# Interface review of a nanobody against a deazaflavin-dependent oxidoreductase

The target was a nitroreductase family deazaflavin-dependent oxidoreductase from Actinomycetes.

Target sequence: MADLFVNVLRGHQWLYEKSGGLVGHRLLFGNPTLLLRTVGRKSGKDRTNALTYARDGKDYLVTASNGGSVRPPGWLANVKAKGDCEIQVGSERIAVTGRATYPDDPEYARRWALVDKVNGGRYSAYQEKTSRPIAVVVLSPR

Starting nanobody, numbered sequentially along the chain: QVQLVESGGGLVQVGGSLRLSCVVSGSISNLGFAGWYRQAPGKRREMVADIISKNITAYAGSVKGRFTISRDNAKKTSYLQMNNVKPEDTGVYYCRLIYGGDYWGQGTQVTVSS

Computed backbone of the complex, before any changes:
Amino acid sequence: MADLFVNVLRGHQWLYEKSGGLVGHRLLFGNPTLLLRTVGRKSGKDRTNALTYARDGKDYLVTASNGGSVRPPGWLANVKAKGDCEIQVGSERIAVTGRATYPDDPEYARRWALVDKVNGGRYSAYQEKTSRPIAVVVLSPR
Amino acid sequence: QVQLVESGGGLVQVGGSLRLSCVVSGSISNLGFAGWYRQAPGKRREMVADIISKNITAYAGSVKGRFTISRDNAKKTSYLQMNNVKPEDTGVYYCRLIYGGDYWGQGTQVTVSS
């Protein structure tokens, strides 16, 4: 069951990427989805992740939930190591600077409300499963 | 629908203690991201405390060490224990829940008297 779901997500990401954003940017759950392109912290290789996002003014918000896993997703470390990265929203590629935020940020609750609403409460459910604070990553166009 | 009802407010002496409760009703499976906020007359509403899991809390600097946020998922209730209260703690206290939506209670008045 988990393997099938992971394979569906990988297929969605592949379609989104190969179609240049013409197909797939709202495919799964109807949620708006972007592609985040980072450089692997250890490998130096390009990495791409399909992520649900919310808007906050000019910024894009993504959530480092990793499904409630005790370990954060690998892309979070990549963003922390090199904040300058690229997103793709539909067919548009956008240079951004990424910044991870946590509960000590005065805007964390407001941004959490935005991302959790887009994902129908799933991020709040994921946070209950783990003792690590789930980062909200602010992606600001450069 | 989700509704939040605060209770436990009232008059308390400087240095005293008060416990606020927020009962959540409606279609939710857990409390999610719960918080307490306050607003003094003429001031903006400010964060007092957040609890986002059993082990993840955050506090405003002005209340750290004096206030404790907690929750009981079985009772769908969050709590704010206010100890060693000061006159600047006077205001209307609102509970907040973020779970798919952003929900607020009606507020409960806390008045600290000397």

Every structure and every verdict on binding here was computed, and none was measured.

## S53L

The first mutant, S53L in CDR2, was predicted to be severely damaging relative to the starting design. S53 had only grazed target Q127 and T130, and with leucine there the nanobody could no longer be placed reliably on the target. A residue that makes little contact may still have little room, and a branched, nonpolar side chain was perhaps a poor fit beside these polar residues. The starting design remained the baseline.

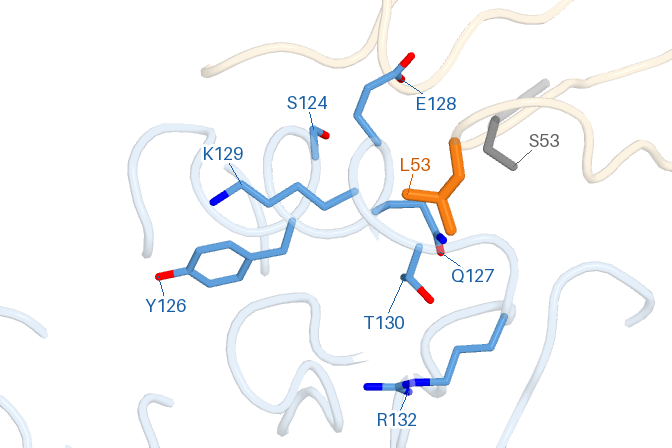
S53L laid onto the earlier pose near target Q127, E128 and T130, with the old side chain gray, the new one orange and target residues blue. Only one of the repeated predictions is pictured each time, with dashes for its possible hydrogen bonds; the discussion ignores those that don't recur across predictions.

## N30S and N55K

Pairing N30S in CDR1 with N55K in CDR2 was predicted to be advantageous. N30 had made only glancing contact with target A125 and E128, whereas S30 formed a hydrogen bond to E128. Binder position 55 brushed target S131 both before and after its swap.

A serine hydroxyl is a compact donor well suited to a glutamate, so the new bond was a plausible source of the gain, although the two swaps were not separated. Both were carried into the new baseline.

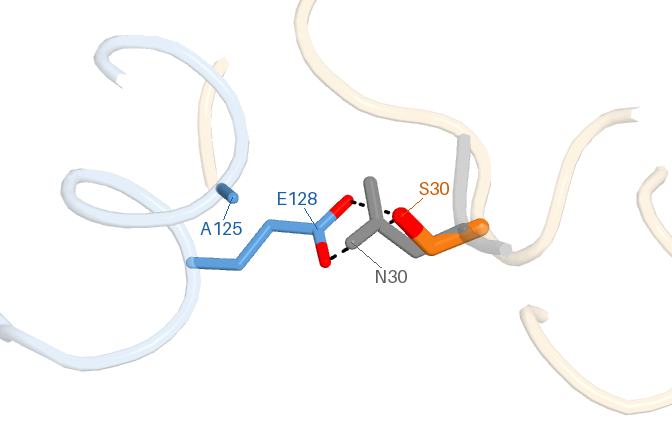
N30S beside target A125 and E128.

## G32N and G100D

The mutant combining G32N in CDR1 and G100D in CDR3 was predicted to be highly damaging. Both glycines had made backbone hydrogen bonds, G32 to target E128 and G100 to target D116. N32 scarcely reached E128, D100 found no steady partner, and the nanobody shifted on the target.

In the new pose, binder S53 rested against target Q127, and binder K54 gained packing and a backbone hydrogen bond with target E128. However, binder S30 lost its bond to E128, and binder I98 came away from target W112 and A113. Repulsion between the new aspartate and target D116 may have contributed, as may the loss of backbone shapes that glycine adopts easily.

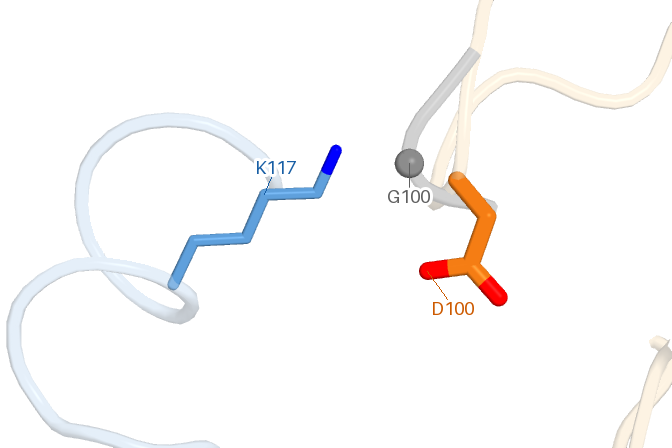
G100D near target K117, with the old binder laid onto the new pose.

## G100F and D102E

Two CDR3 swaps, G100F and D102E, were together predicted to be very damaging. In the baseline, G100 had bonded through its backbone to target D116 while D102 lay against target A113. The mutant had no dependable pose. A phenyl ring and a longer acidic side chain may have crowded this target helix, but neither could be singled out.

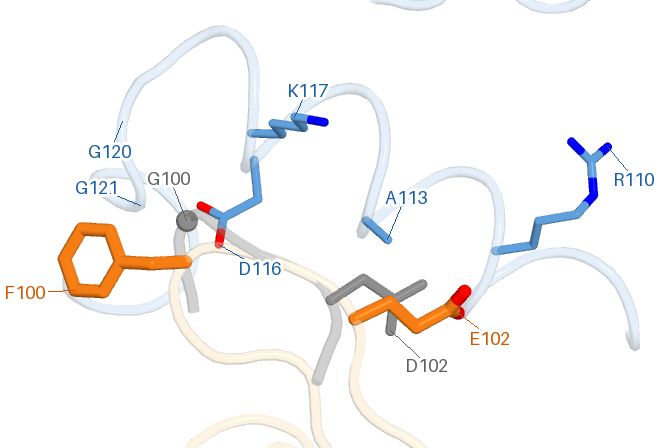
G100F and D102E with target R110, A113, D116 and K117.

## S53K and I56L

Making S53K and I56L together in CDR2 was predicted to be strongly damaging. Where S53 had only skimmed target Q127, K53 leaned on target E128 and hydrogen-bonded to the backbone of E128 and T130. I56 had contacted target P103 and P133, but L56 kept only P133.

Elsewhere, binder I52 lost target Y108, and binder I98 lost its backbone bond to target S124. The new polar contacts apparently did not make up for these losses, perhaps because surface hydrogen bonds must compete with water.

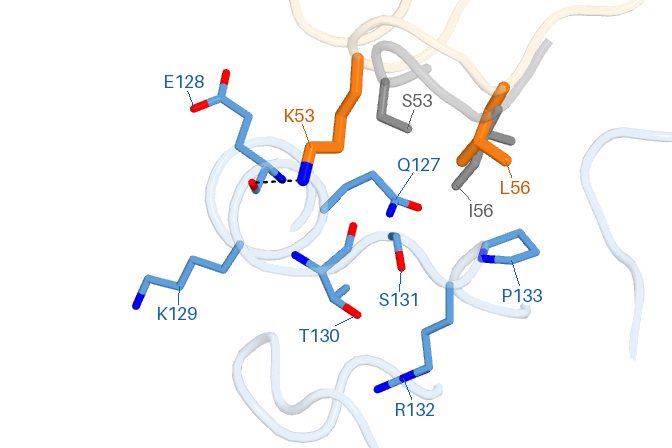
I56L and S53K along the target stretch from Q127 to P133.

## I98V and G100T

The CDR3 mutant with I98V and G100T was predicted to be badly damaging. I98 had covered target A109, W112 and A113 and made a backbone hydrogen bond to S124, while V98 retained only W112 and A113. T100 preserved the backbone bond to target D116, so that bond did not strictly require glycine.

Binder K55 settled against target S131, but binder S30 lost its bond to target E128 and binder I52 lost target Y108. Changes in one loop thus seemed to disturb the seating of the other two.

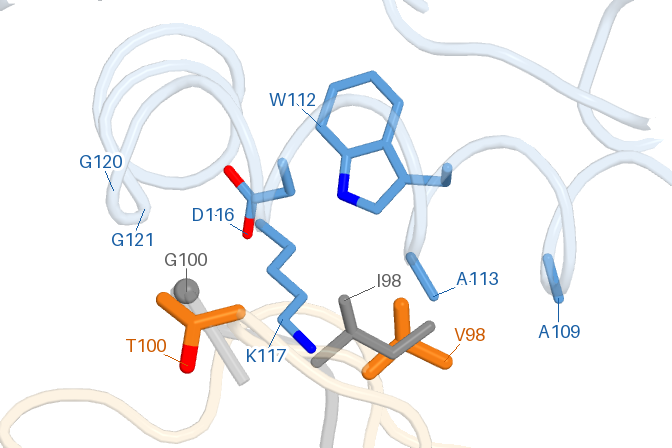
I98V and G100T facing target A109, W112, A113 and D116.

## G32Y and I56T

G32Y in CDR1 with I56T in CDR2 was predicted to be damaging, though less so than the earlier setbacks. Y32 gave up the glycine's backbone bond to target E128 and instead lay across target S124, A125 and E128. T56 exchanged packing on target P103 and P133 for a hydrogen bond to the backbone of target S131. Binder I52 again lost target Y108.

The interface could therefore accommodate a large residue at binder position 32, but the new contacts appeared to be worth less than those they replaced.

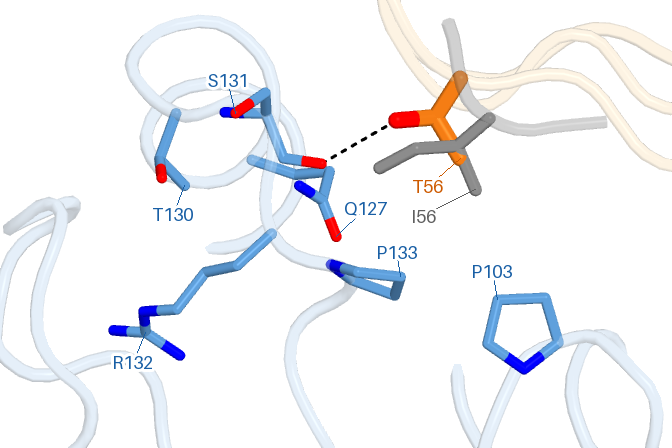
I56T among target P103, S131 and P133.

## G32E

On its own, G32E in CDR1 was predicted to be severely damaging. The glycine's backbone had bonded to target E128, and the glutamate mutant yielded no trustworthy pose. Placing one carboxylate beside another was a likely liability. Since the mutants carrying neutral asparagine or tyrosine here also fell behind and lost the backbone bond, glycine's close approach probably mattered too.

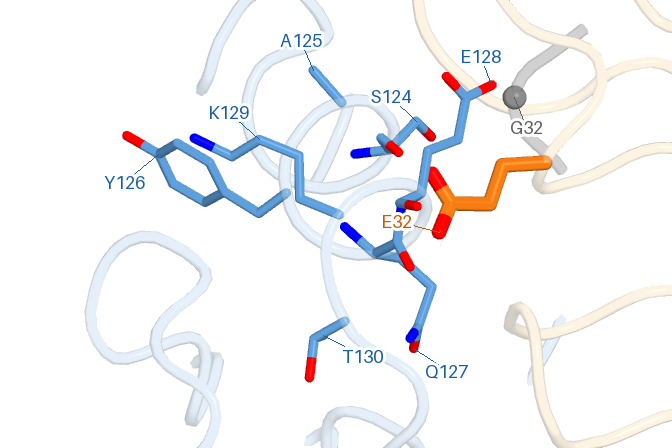
G32E laid onto the earlier pose near target S124, A125 and E128.

## R96T and G100L

The CDR3 pair R96T and G100L was predicted to be highly damaging. R96 had lightly touched target A109, R110 and A113, and G100 had supplied the backbone bond to target D116. No convincing complex emerged for the mutant. Added bulk at binder position 100 was one possible cause, but the arginine might also have supported the loop's shape.

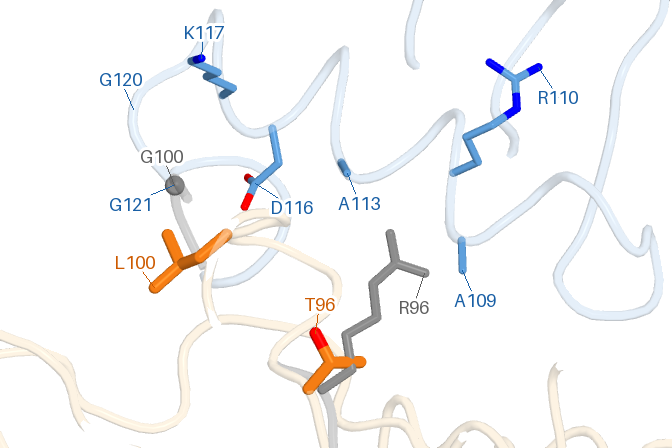
G100L and R96T laid onto the earlier pose beside target A109, R110, A113 and D116.

## I56S and I98G

Swapping two isoleucines, through I56S in CDR2 and I98G in CDR3, was predicted to be very damaging. I56 had covered target P103 and P133, while I98 had packed against target A109, W112 and A113 and bonded to S124. Without them, the nanobody's position became uncertain. Stripping nonpolar surface from two patches at once probably left too little to hold it in place.

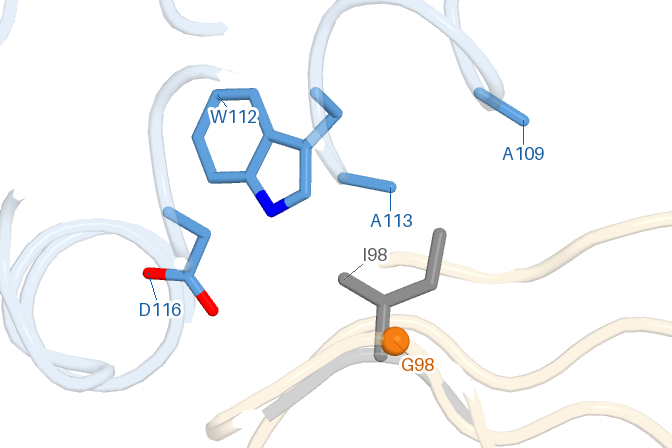
I98G laid onto the earlier pose opposite target A109, W112 and A113.

## I98V

Tested alone, I98V was predicted to be strongly damaging. The valine in CDR3 kept target W112 and A113 and the backbone bond to target S124, but no longer reached target A109. Binder I52 also lost its contact with target Y108.

Valine is only one carbon smaller than isoleucine, so this site seemed to demand a close fit as well as hydrophobicity. The result also showed that I98V could have accounted for the earlier setback with G100T, leaving the threonine's own effect unknown.

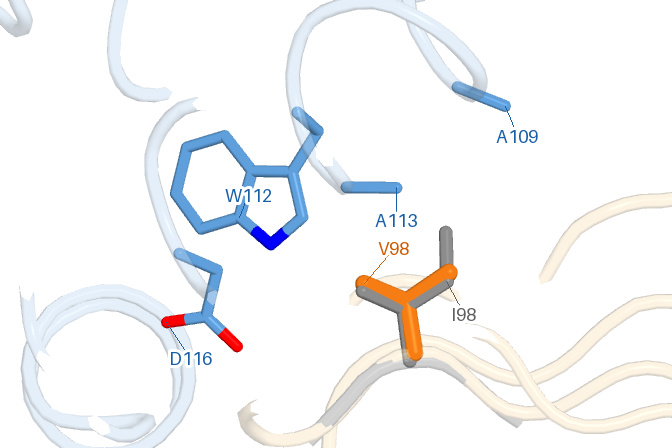
I98V against target A109, W112 and A113.

## A58V

The single CDR2 swap A58V was predicted to be advantageous. Both alanine and valine sat against target P103, so no new partner explained the gain. Valine's two extra methyl groups may have covered the nonpolar proline ring more fully, alongside binder I52 and I56. A58V joined N30S and N55K in the baseline.

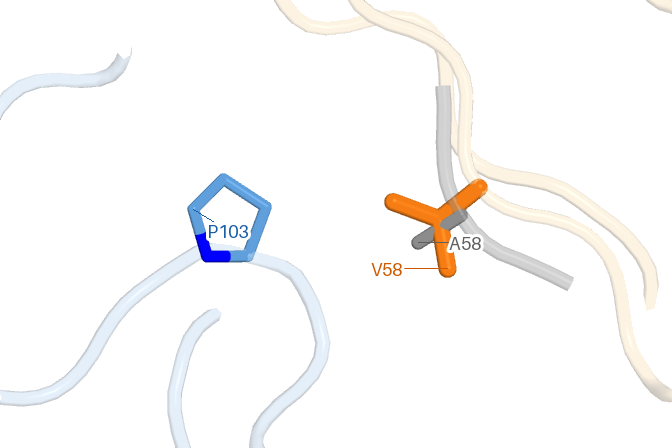
A58V next to target P103.

## R96Y and G100K

Against the updated baseline, R96Y with G100K in CDR3 was predicted to be severely damaging. R96 had been at the fringe of target A109 and R110, and G100 had bonded to target D116. The mutant could not be positioned with confidence.

Lysine might have been expected to complement that aspartate, yet mutants with acidic, basic, polar and nonpolar residues at binder position 100 had all fared poorly. That pattern suggested a need for glycine's size or flexibility, although each mutant carried a second swap.

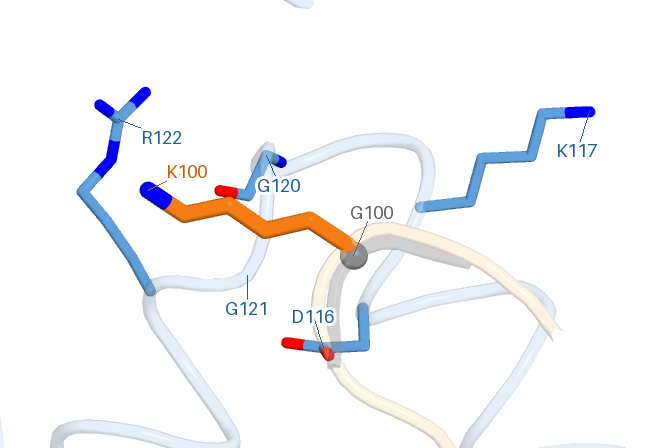
G100K laid onto the earlier pose near target D116, K117 and G120.

## F33W and I56L

F33W in CDR1 combined with I56L in CDR2 was predicted to be damaging. W33 met the same target residues as F33, namely Y108, A109 and W112. L56 again held target P133 while losing P103, and binder V58 lost P103 as well.

Both mutants containing I56L had now given up this proline contact, hinting that isoleucine's branching suited the site better. A contribution from the larger tryptophan could not be excluded.

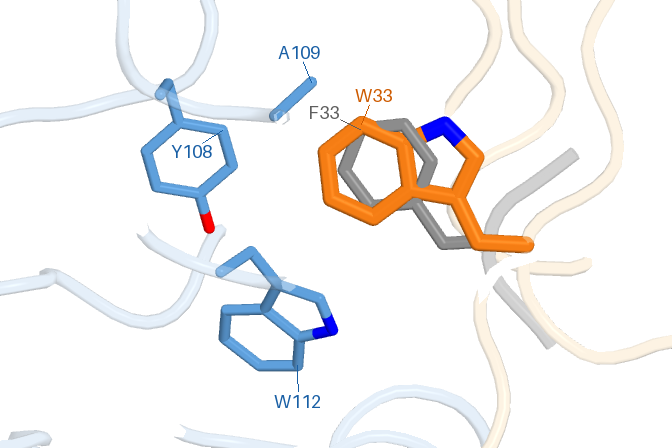
F33W with target Y108, A109 and W112.

## F33P

The CDR1 mutant F33P was predicted to be highly damaging. Proline kept target W112 and picked up target S124, but lost the phenylalanine's contacts with Y108 and A109. Its small ring probably could not span this largely aromatic patch. Proline also restricts the backbone and removes an amide hydrogen, which may have added to the cost.

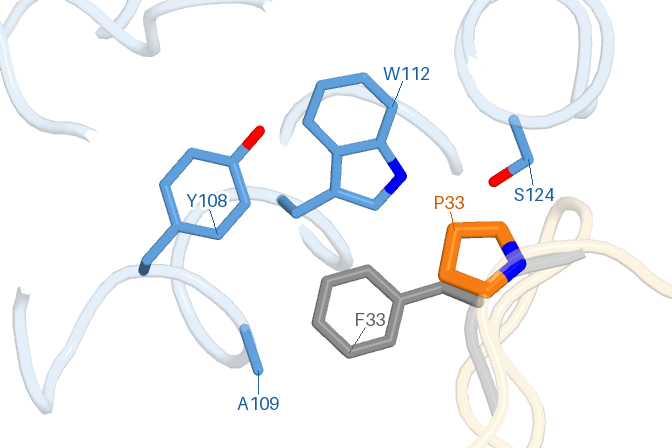
F33P near target Y108, A109, W112 and S124.

## I52V and R96K

Together, I52V in CDR2 and R96K in CDR3 were predicted to be very damaging. I52 had bridged target P103, Y108 and Q127, and V52 fell short of Y108. R96 had grazed target A109 and R110, while K96 grazed only A109.

The lost tyrosine contact was the more visible change, and it had disappeared in several other unfavorable mutants. The reach of I52 therefore looked important, though this pair did not isolate it.

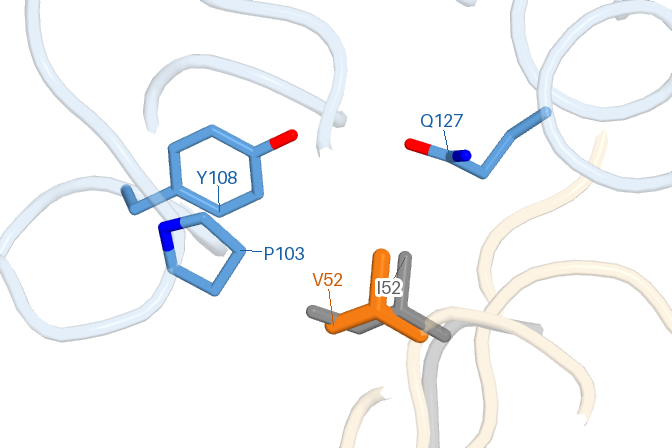
I52V among target P103, Y108 and Q127.

## V58A and Y99G

The mutant carrying V58A in CDR2 and Y99G in CDR3 was predicted to be strongly damaging. Back at alanine, binder position 58 made only faint contact with target P103. Y99 had lain against target G121 and S124, whereas G99 merely brushed those residues and D116. Undoing a favorable swap and removing a broad aromatic surface probably both contributed, and the baseline was kept.

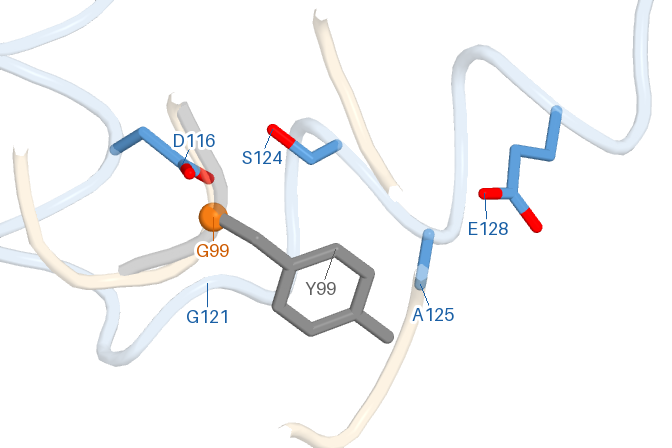
Y99G beside target D116, G121 and S124.

## The resulting design

The best design carried N30S, N55K and A58V. Together these were predicted to be strongly advantageous over the start, and the interface was modelled with confidence.

Final sequence: QVQLVESGGGLVQVGGSLRLSCVVSGSISSLGFAGWYRQAPGKRREMVADIISKKITVYAGSVKGRFTISRDNAKKTSYLQMNNVKPEDTGVYYCRLIYGGDYWGQGTQVTVSS

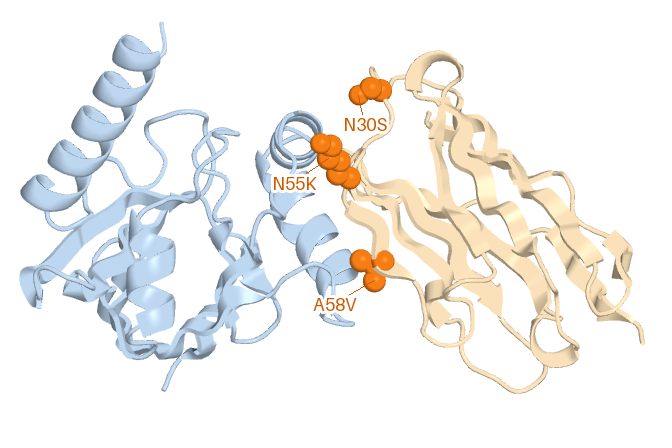
The whole final complex, with the target pale blue, the binder pale orange and the side chains changed by N30S, N55K and A58V as orange spheres.

## What this target wanted from a binder

The predictions favored closely fitted nonpolar side chains on the target helix bearing Y108, A109, W112 and A113. Single swaps supported an aromatic ring at binder F33 and the full length of isoleucine at binder I98. Around target P103, the preferred binder residues were I52, I56 and V58, with I52 also reaching target Y108 and I56 reaching target P133.

Small binder residues supplied most of the favored hydrogen bonds, with S30 and the G32 backbone engaging target E128 and the G100 backbone engaging target D116. The binder's I98 backbone bonded to target S124. Binder Y99 covered target G121 and S124, and binder D102 rested on target A113, though neither was varied alone.

The predictions argued most directly against leucine at binder position 53, glutamate at 32, proline at 33 and valine at 98. Paired swaps also cautioned against replacing binder G100 or R96, shortening I52 or reshaping I56. Overall, they favored modest changes that preserved the existing packing and backbone bonds over new contacts gained at their expense.